Redesigning a minibinder against a Hyphomicrobiales DNA-packaging protein

The surface covered by this binder was a mostly helical face of a DNA-packaging protein from Hyphomicrobiales, with a hydrophobic middle and polar and charged side chains around the rim. The binder, a 93-residue miniprotein, lay across it with a beta sheet and the adjoining loops.

Target sequence: MGNVVIATLGPLYDLDEVKLHLRVEGNDDDTLIEAMMDAAEQQVLQYCNISLVPFGKEATFKVAALMAITAMYDNRAGEGEVSLPASSKNLINPYRWLRV

Starting binder sequence: SFIEDVRRDAEEVVREFPGMRAQFFPDEDGSGAALVVEYRGREWVILIQLDRRIITLFRPKGKAIAVRELKDVDDPEEFKAIVREAARIIRGQ

Structure prediction before any mutation:
């Protein structure tokens, strides 16, 4: 199975970094966390209607995505999708590109 | 509420640093927040995870530069000390 990201970003975060923020030890959840990383990256970009993280806002978008991953991971035994948290939206709202 | 106390304490610490400004973005459930800090035209983020007892400072380009454990989530002086340490790091960069 390929790791497909609709917008190829490269530098947002890596697995070890995300595991640190989730306080996850061991490798049992690595595939799941990688899927969540891809989903969160897509969520923040799609919310803003952009293809790339704005220059100079890498920390803000990283944290917005990490908040989304945390919500997904904490709800991993639940059903359905976890939407982008309000905290994540609030962080990245200034960078939304609303084309009509 | 507890998250509002956290906001007040974080803002109090940031006010100790001339030229430093911060905006507080809480999670809906009060489990944490992001504190976005602007200093000398650069944007840093302090990620506060109260439920995980971790506070992380991210530099403008996104790399974590400091990670601290919050041993007692109910101790405002410990929390403020960690935020103050992060602010000192920001100031010294």
């Amino acid at each position: 199975m390929g790791n497909v990201v609709i917008a190829t970003l490269g530098p947002l975060y890596d697995l070890d970094e995300v595991k640190l923020h989730l306080r996850v030890e061991g490798n049992d959840d690595d595939t799941l966390i990688e899927a969540m990383m891809d989903a969160a990256e897509q969520q923040v970009l799609q919310y803003c209607n952009i293809s790339l993280v704005p220059f100079g806002k890498e920390a803000t978008f990283k944290v917005a995505a990490l908040m989304a991953i945390t919500a997904m991971y904490d709800n991993r035994a639940g059903e359905g999708e976890v939407s982008l948290p309000a905290s994540s939206k609030n962080l990245i709202n200034p960078y939304r590109w609303l084309r009509v | 509420s507890f998250i509002e106390d956290v906001r007040r304490d974080a803002e109090e610490v940031v006010r100790e640093f001339p030229g430093m400004r911060a905006q507080f973005f809480p999670d809906e459930d009060g489990s944490g927040a992001a504190l976005v800090v602007e200093y000398r035209g650069r944007e840093w983020v302090i990620l506060i995870q109260l439920d995980r007892r971790i506070i992380t400072l991210f530099r403008p380009k996104g790399k974590a530069i400091a990670v601290r454990e919050l041993k007692d989530v109910d101790d405002p002086e410990e929390f403020k000390a960690i935020v103050r340490e992060a602010a000192r790091i920001i100031r010294g960069q």

All structures and effects here were computed, with outcomes drawn from comparing the scores of predicted interfaces, and nothing was measured. Each design was built from and compared with the working design, meaning the best one up to that point.

1. The first design combined E to R at position 28, A to E at position 34 and Q to N at position 49, and it ranked far worse. No reliable binding arrangement emerged. Originally, the binder's E28 had rested against the target's A86, its A34 against the target's L91, and its Q49 had hydrogen bonded to the backbone of the target's H21. A charge beside a leucine or a shortened amide could each have been costly, but the swaps were not tested separately.

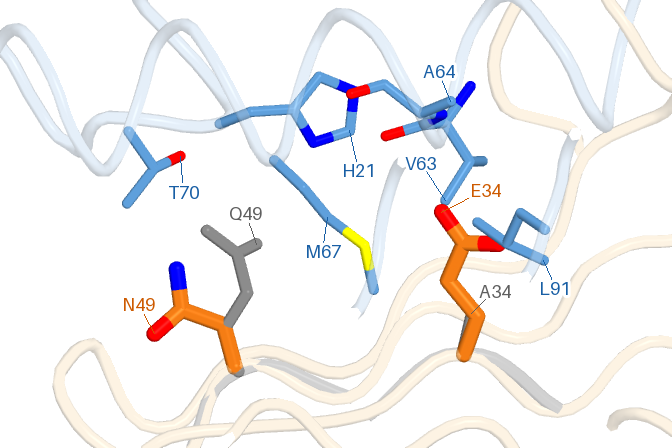
A to E at position 34 and Q to N at position 49, laid onto the earlier pose near the target's H21, M67 and L91, with old side chains gray, new ones orange and target residues blue. Here and below, any dashes link polar atoms that lie close in one sampled model; the text follows the consensus of the predictions, so the two can differ.

2. Swapping F to Y at position 25, R to W at position 52 and P to Y at position 60 was predicted to be highly deleterious, and left the binder's placement uncertain. The binder's F25 had lain against the target's N90 and L91, and its P60 had made a backbone hydrogen bond with the target's A59. Its R52 had engaged the target's L22 and R23 and formed a salt bridge with D74. Tryptophan could not have kept that charge pair, though any of the swaps may have contributed.

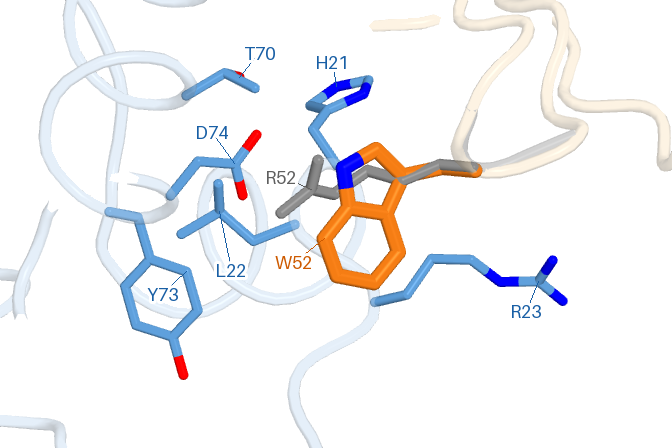
R to W at position 52, laid onto the earlier pose near the target's L22, R23 and D74.

3. E to R at position 69 was predicted to diminish binding. On the binder's fifth strand, glutamate had formed a salt bridge with the target's R23, and the swap put a positive charge beside that arginine. Trading attraction for repulsion was the likely cause, although the binder's L47 also lost touch with the target's M67.

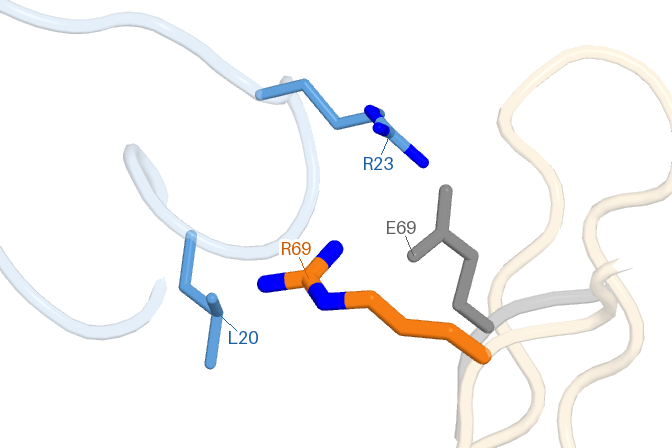
E to R at position 69, with the target's L20 and R23.

4. With R to K at position 52, the design ranked better and became the working design. Of this loop residue's contacts, only the backbone hydrogen bond to the target's R23 remained, so local contacts did not explain the gain. Elsewhere, the binder's K63 gained a salt bridge to the target's D14 and contact with E17, while its D51 no longer sat close to the like-charged target D74. Those shifts may have outweighed the losses, which included binder L47 against target M67 and the backbone bond from binder P60 to target A59.

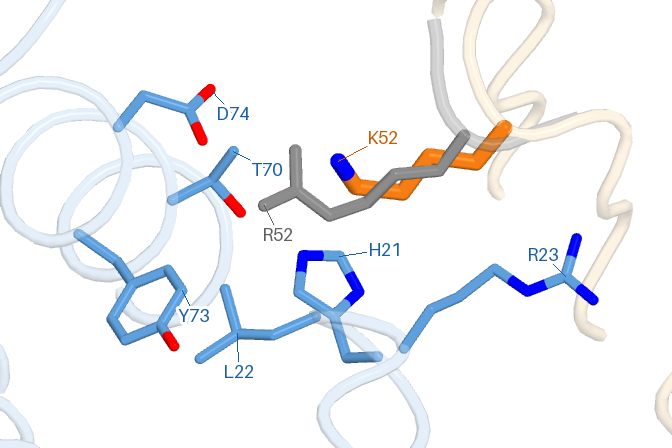
R to K at position 52, with the target's L22, R23 and D74.

5. R to G at position 59 was inferior by the score. Both residues only grazed the target's A59, but the binder's K63 lost its contacts with the target's D14 and E17. Glycine allows a backbone more freedom, so it may have loosened the loop carrying that lysine.

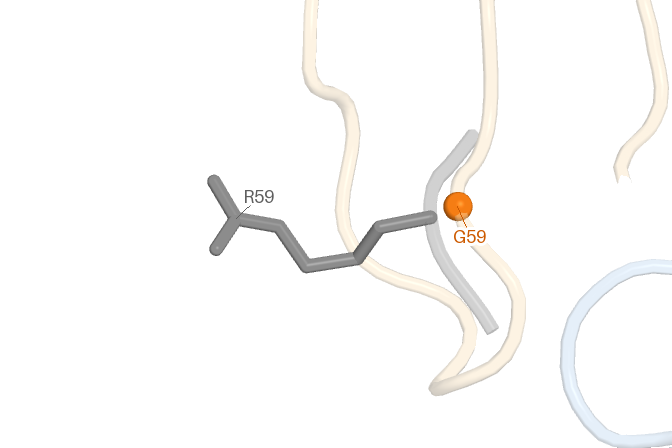
R to G at position 59, with no target residue near enough to draw.

6. F to V at position 25 was predicted to be very harmful, and the complex could no longer be modelled with confidence. From the binder's first strand, the phenyl ring had reached the target's N90 and L91. Valine is also hydrophobic and well suited to strands, which suggested that the ring's reach and broad surface were what mattered.

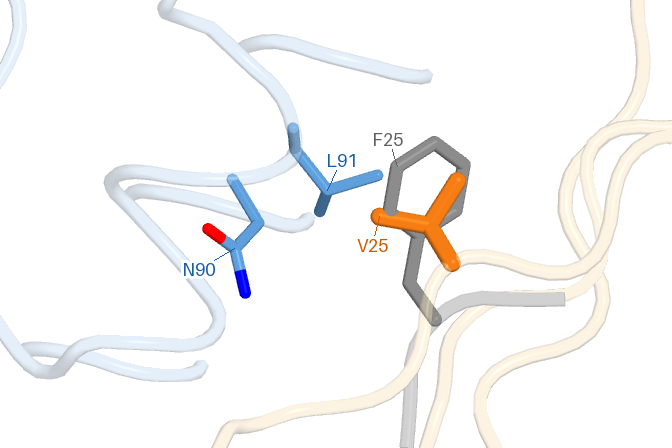
F to V at position 25, with the target's N90 and L91.

7. The design with D to A at position 27 ranked much worse. This binder loop had hydrogen bonded to the target's S87 through the aspartate, whereas alanine merely brushed the serine. The binder's K63 also left the target's E17. New hydrogen bonds from binder Q49 to target H21 and from binder P60 to target A59 did not compensate, pointing to the bond with S87 as a valuable one.

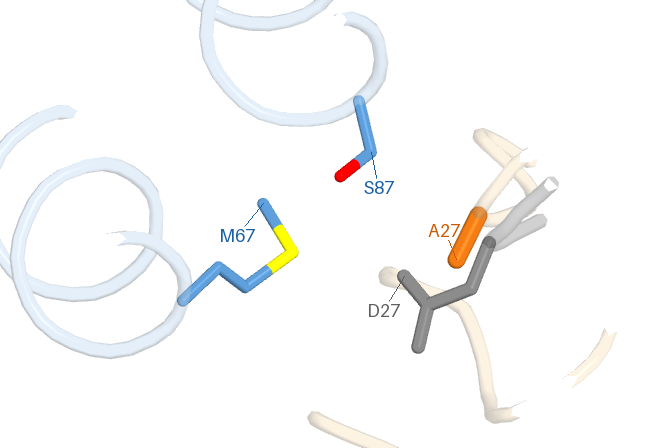
D to A at position 27, with the target's M67 and S87.

8. Q to F at position 49 was predicted to diminish binding sharply, with no dependable pose to inspect. In the working design, this glutamine on the binder's third strand only lightly touched the target's H21, so lost contacts explained little. A bulky ring unable to offer glutamine's hydrogen bonds may have fitted poorly beside the histidine.

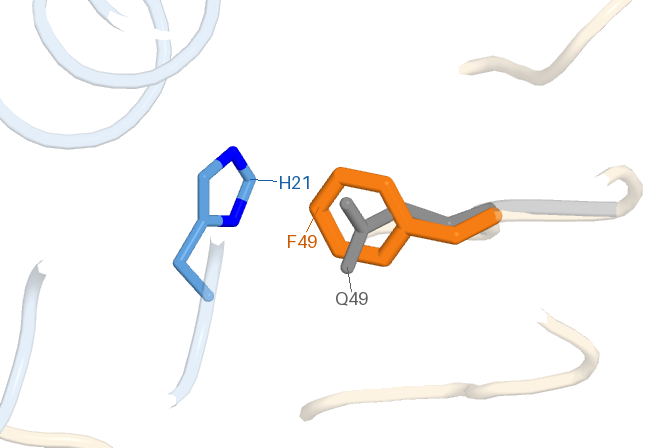
Q to F at position 49, laid onto the earlier pose beside the target's H21.

9. Another swap at the aspartate, D to Y at position 27, ranked worse. Tyrosine leaned against the target's M67 and gave up the hydrogen bond to S87, and the binder's K63 again lost the target's E17. The hydrophobic contact may have softened the loss relative to alanine, but both results favored a short hydrogen bond acceptor here.

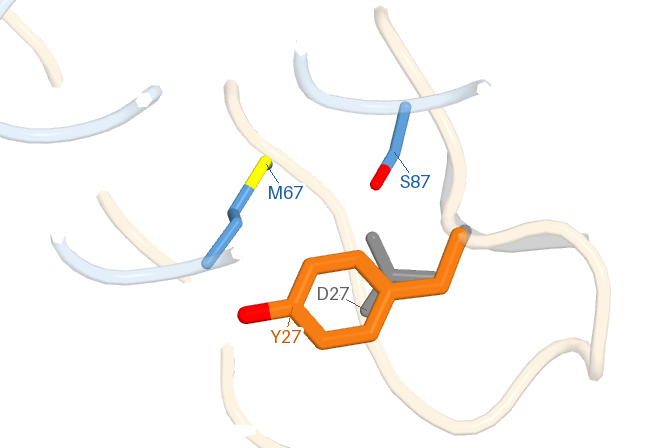
D to Y at position 27, with the target's M67 and S87.

10. P to I at position 26 was far inferior by the score, and the binder had no trustworthy position on the target. The proline had made no lasting contact with the target. It sat between the binder's F25 and D27, however, and its restricted backbone may have held those neighbors in place.

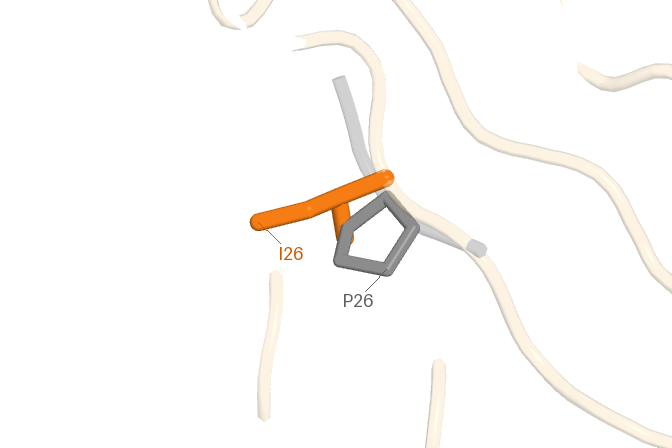
P to I at position 26, laid onto the earlier pose, with no target residue near enough to draw.

11. Together, E to L at position 28, K to I at position 63 and E to D at position 69 were predicted to be strongly deleterious. The resulting complex was too uncertain to read. Before the swaps, binder E28 had touched target A86, binder K63 had engaged target D14 and E17, and binder E69 had paired with target R23. Isoleucine removed a charge and aspartate shortened the reach of another, but no single swap could be blamed.

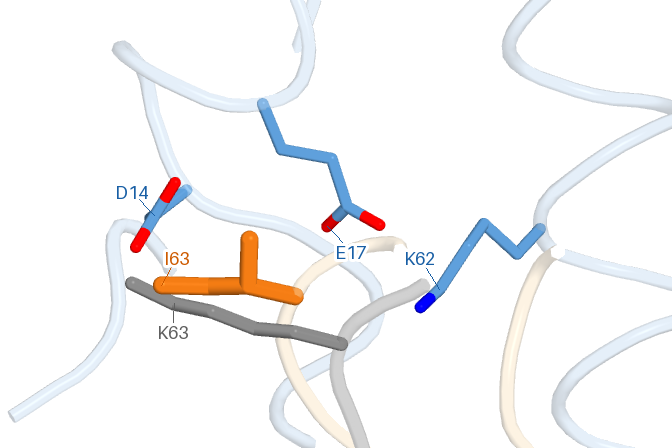
K to I at position 63, with the target's D14, E17 and K62.

12. E to N at position 43 was predicted to be harmful. Glutamate, on the binder's third strand, had made a salt bridge with the target's K57 and a hydrogen bond with T60. The shorter, neutral asparagine only skimmed the target's K57 and Y95, suggesting a need for charge, length or both. Binder E28 and Q49 gained hydrogen bonds, but binder K63 lost its contacts and binder D51 moved back near the target's D74.

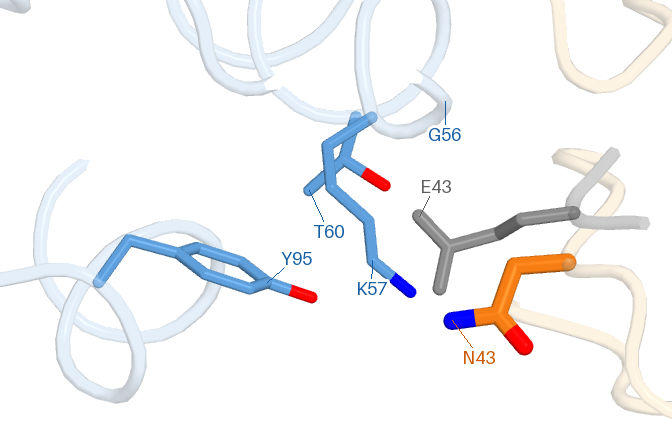
E to N at position 43, with the target's K57, T60 and Y95.

13. L to A at position 47 was predicted to boost binding, and the swap was carried forward. Leucine had touched the target's V63 from the third strand, whereas alanine made no consistent contact. The binder's Q49 gained a hydrogen bond to the target's H21, although binder D51 again approached target D74. Perhaps leucine had fitted imperfectly and its removal let the neighbors settle.

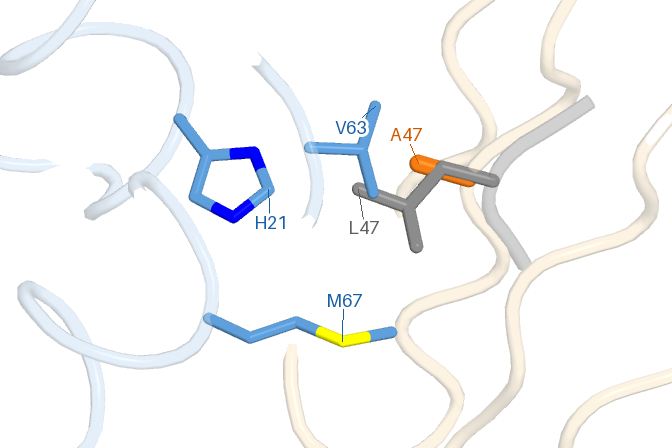
L to A at position 47, with the target's H21, V63 and M67.

14. A design with A to F at position 47, Q to E at position 49 and A to L at position 87 was predicted to be roughly neutral and was not kept. The new ring reached the target's H21, V63, L66 and M67. Binder E49 still hydrogen bonded to target H21 but lost glutamine's bond to its backbone, and binder L87 stayed clear of the target. Binder T56 and P60 gained contacts while binder K63 lost its own, so gains and losses may have cancelled.

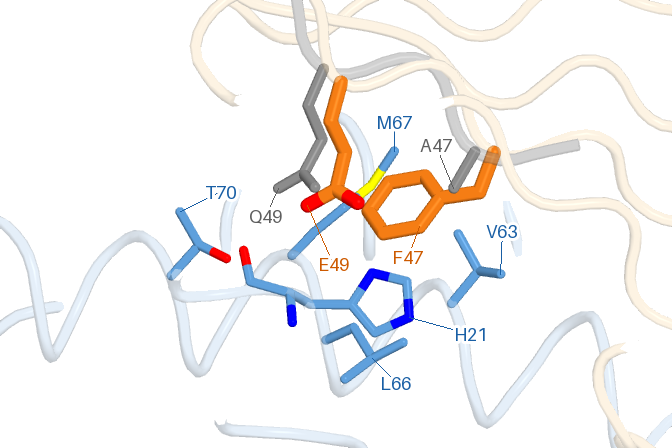
A to F at position 47 and Q to E at position 49, with the target's H21, V63, L66 and M67.

15. E to D at position 28 ranked about the same, leaving the working design unchanged. The shorter acid kept the loop's contact with the target's A86 and added hydrogen bonds to the backbone of A86 and S87. Such bonds at the rim compete with water, which may be why they brought no clear advantage.

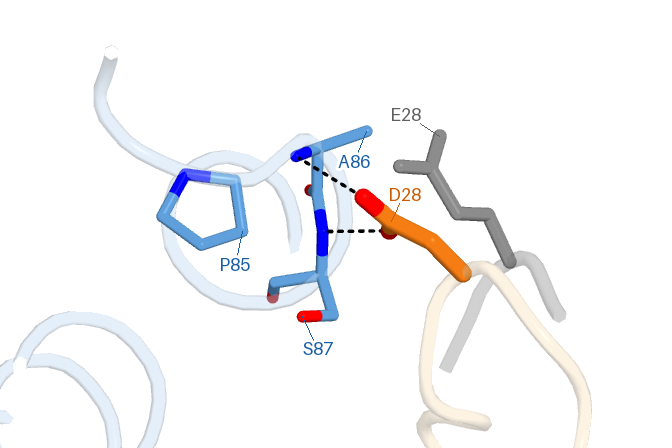
E to D at position 28, with the target's P85, A86 and S87.

16. Combining A to F at position 47 with A to L at positions 86 and 87 was superior by the score and gave the next working design. Where alanine had made no steady contact, the ring nestled among the target's H21, V63, L66 and M67. Binder T56 and F58 now met target H21, and binder P60 made a backbone bond to target E58, though binder K63 lost its contacts and Q49 lay less snugly against the histidine. The leucines, in the binder's second helix, stayed off the interface. Unlike design 14, this one kept Q49 and added L86, and either could have made the difference.

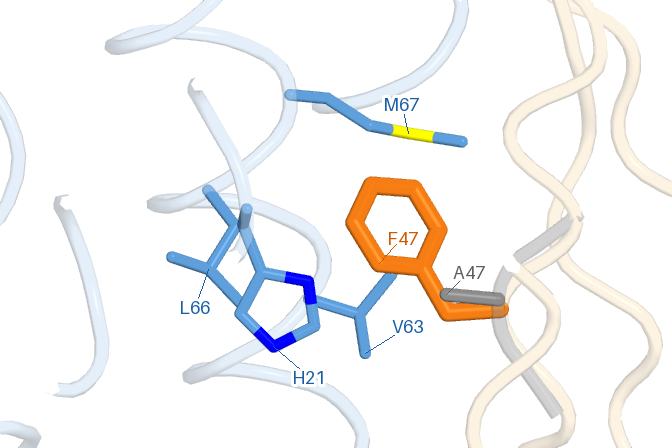
A to F at position 47, with the target's H21, V63, L66 and M67.

17. F to V at position 47 ranked far worse. Valine reached only the target's V63, and the contacts of binder T56 and F58 with target H21 vanished, as did binder P60's bond to target E58. This isolated the ring's importance in this background. Since alanine had outranked leucine, size alone was not the rule; an aliphatic group may have occupied the site without filling it well.

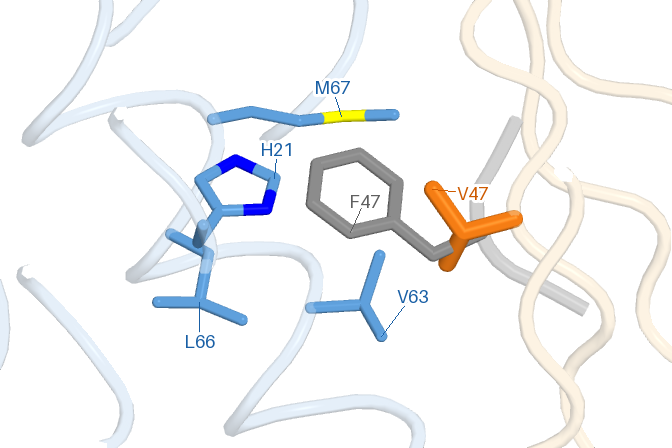
F to V at position 47, with the target's H21, V63, L66 and M67.

18. G to Q at position 92 was predicted to be harmless but no real help, and it was not adopted. Neither residue made steady contact with the target from this spot at the end of the binder's second helix, consistent with the lack of effect.

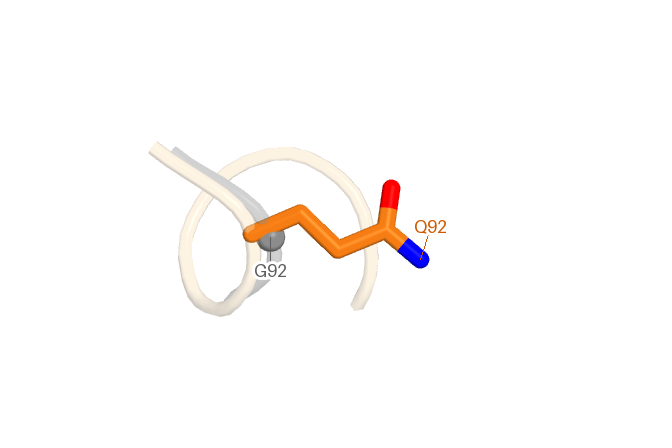
G to Q at position 92, with no target residue near enough to draw.

Design 16 was the best overall and ranked far better than the start, with a confidently predicted interface. It carried L to F at position 47, R to K at position 52, and A to L at positions 86 and 87. In this model, the binder's K52 lay against the target's L22 and R23 and formed a salt bridge with D74.

Final binder sequence: SFIEDVRRDAEEVVREFPGMRAQFFPDEDGSGAALVVEYRGREWVIFIQLDKRIITLFRPKGKAIAVRELKDVDDPEEFKAIVRELLRIIRGQ

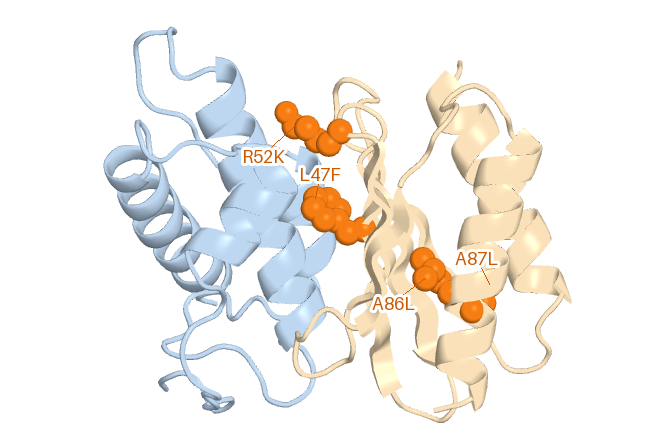
The whole final complex, with the target pale blue, the binder pale orange and side chains that differ from the start as orange spheres.

For this target, the predictions favored a hydrophobic center with well-fitted aromatic rings: binder F47 against target H21, V63, L66 and M67, and binder F25 against target N90 and L91. Binder A34, V45 and F58 completed that surface, though none was varied alone. Around it, they favored glutamate at binder position 43 for target K57 and T60, glutamate at 69 for target R23, aspartate at 27 for target S87, and lysine over arginine at 52. Binder position 49 appeared to suit a polar side chain facing target H21, and position 28 accepted either acid.

The swaps to avoid, by these predictions, were valine in place of the ring at binder position 25 or 47, phenylalanine at 49, a positive charge at 69, and loss of the acid at 27 or 43. Binder P26 and R59 were also best left alone, even though they made little or no contact with the target.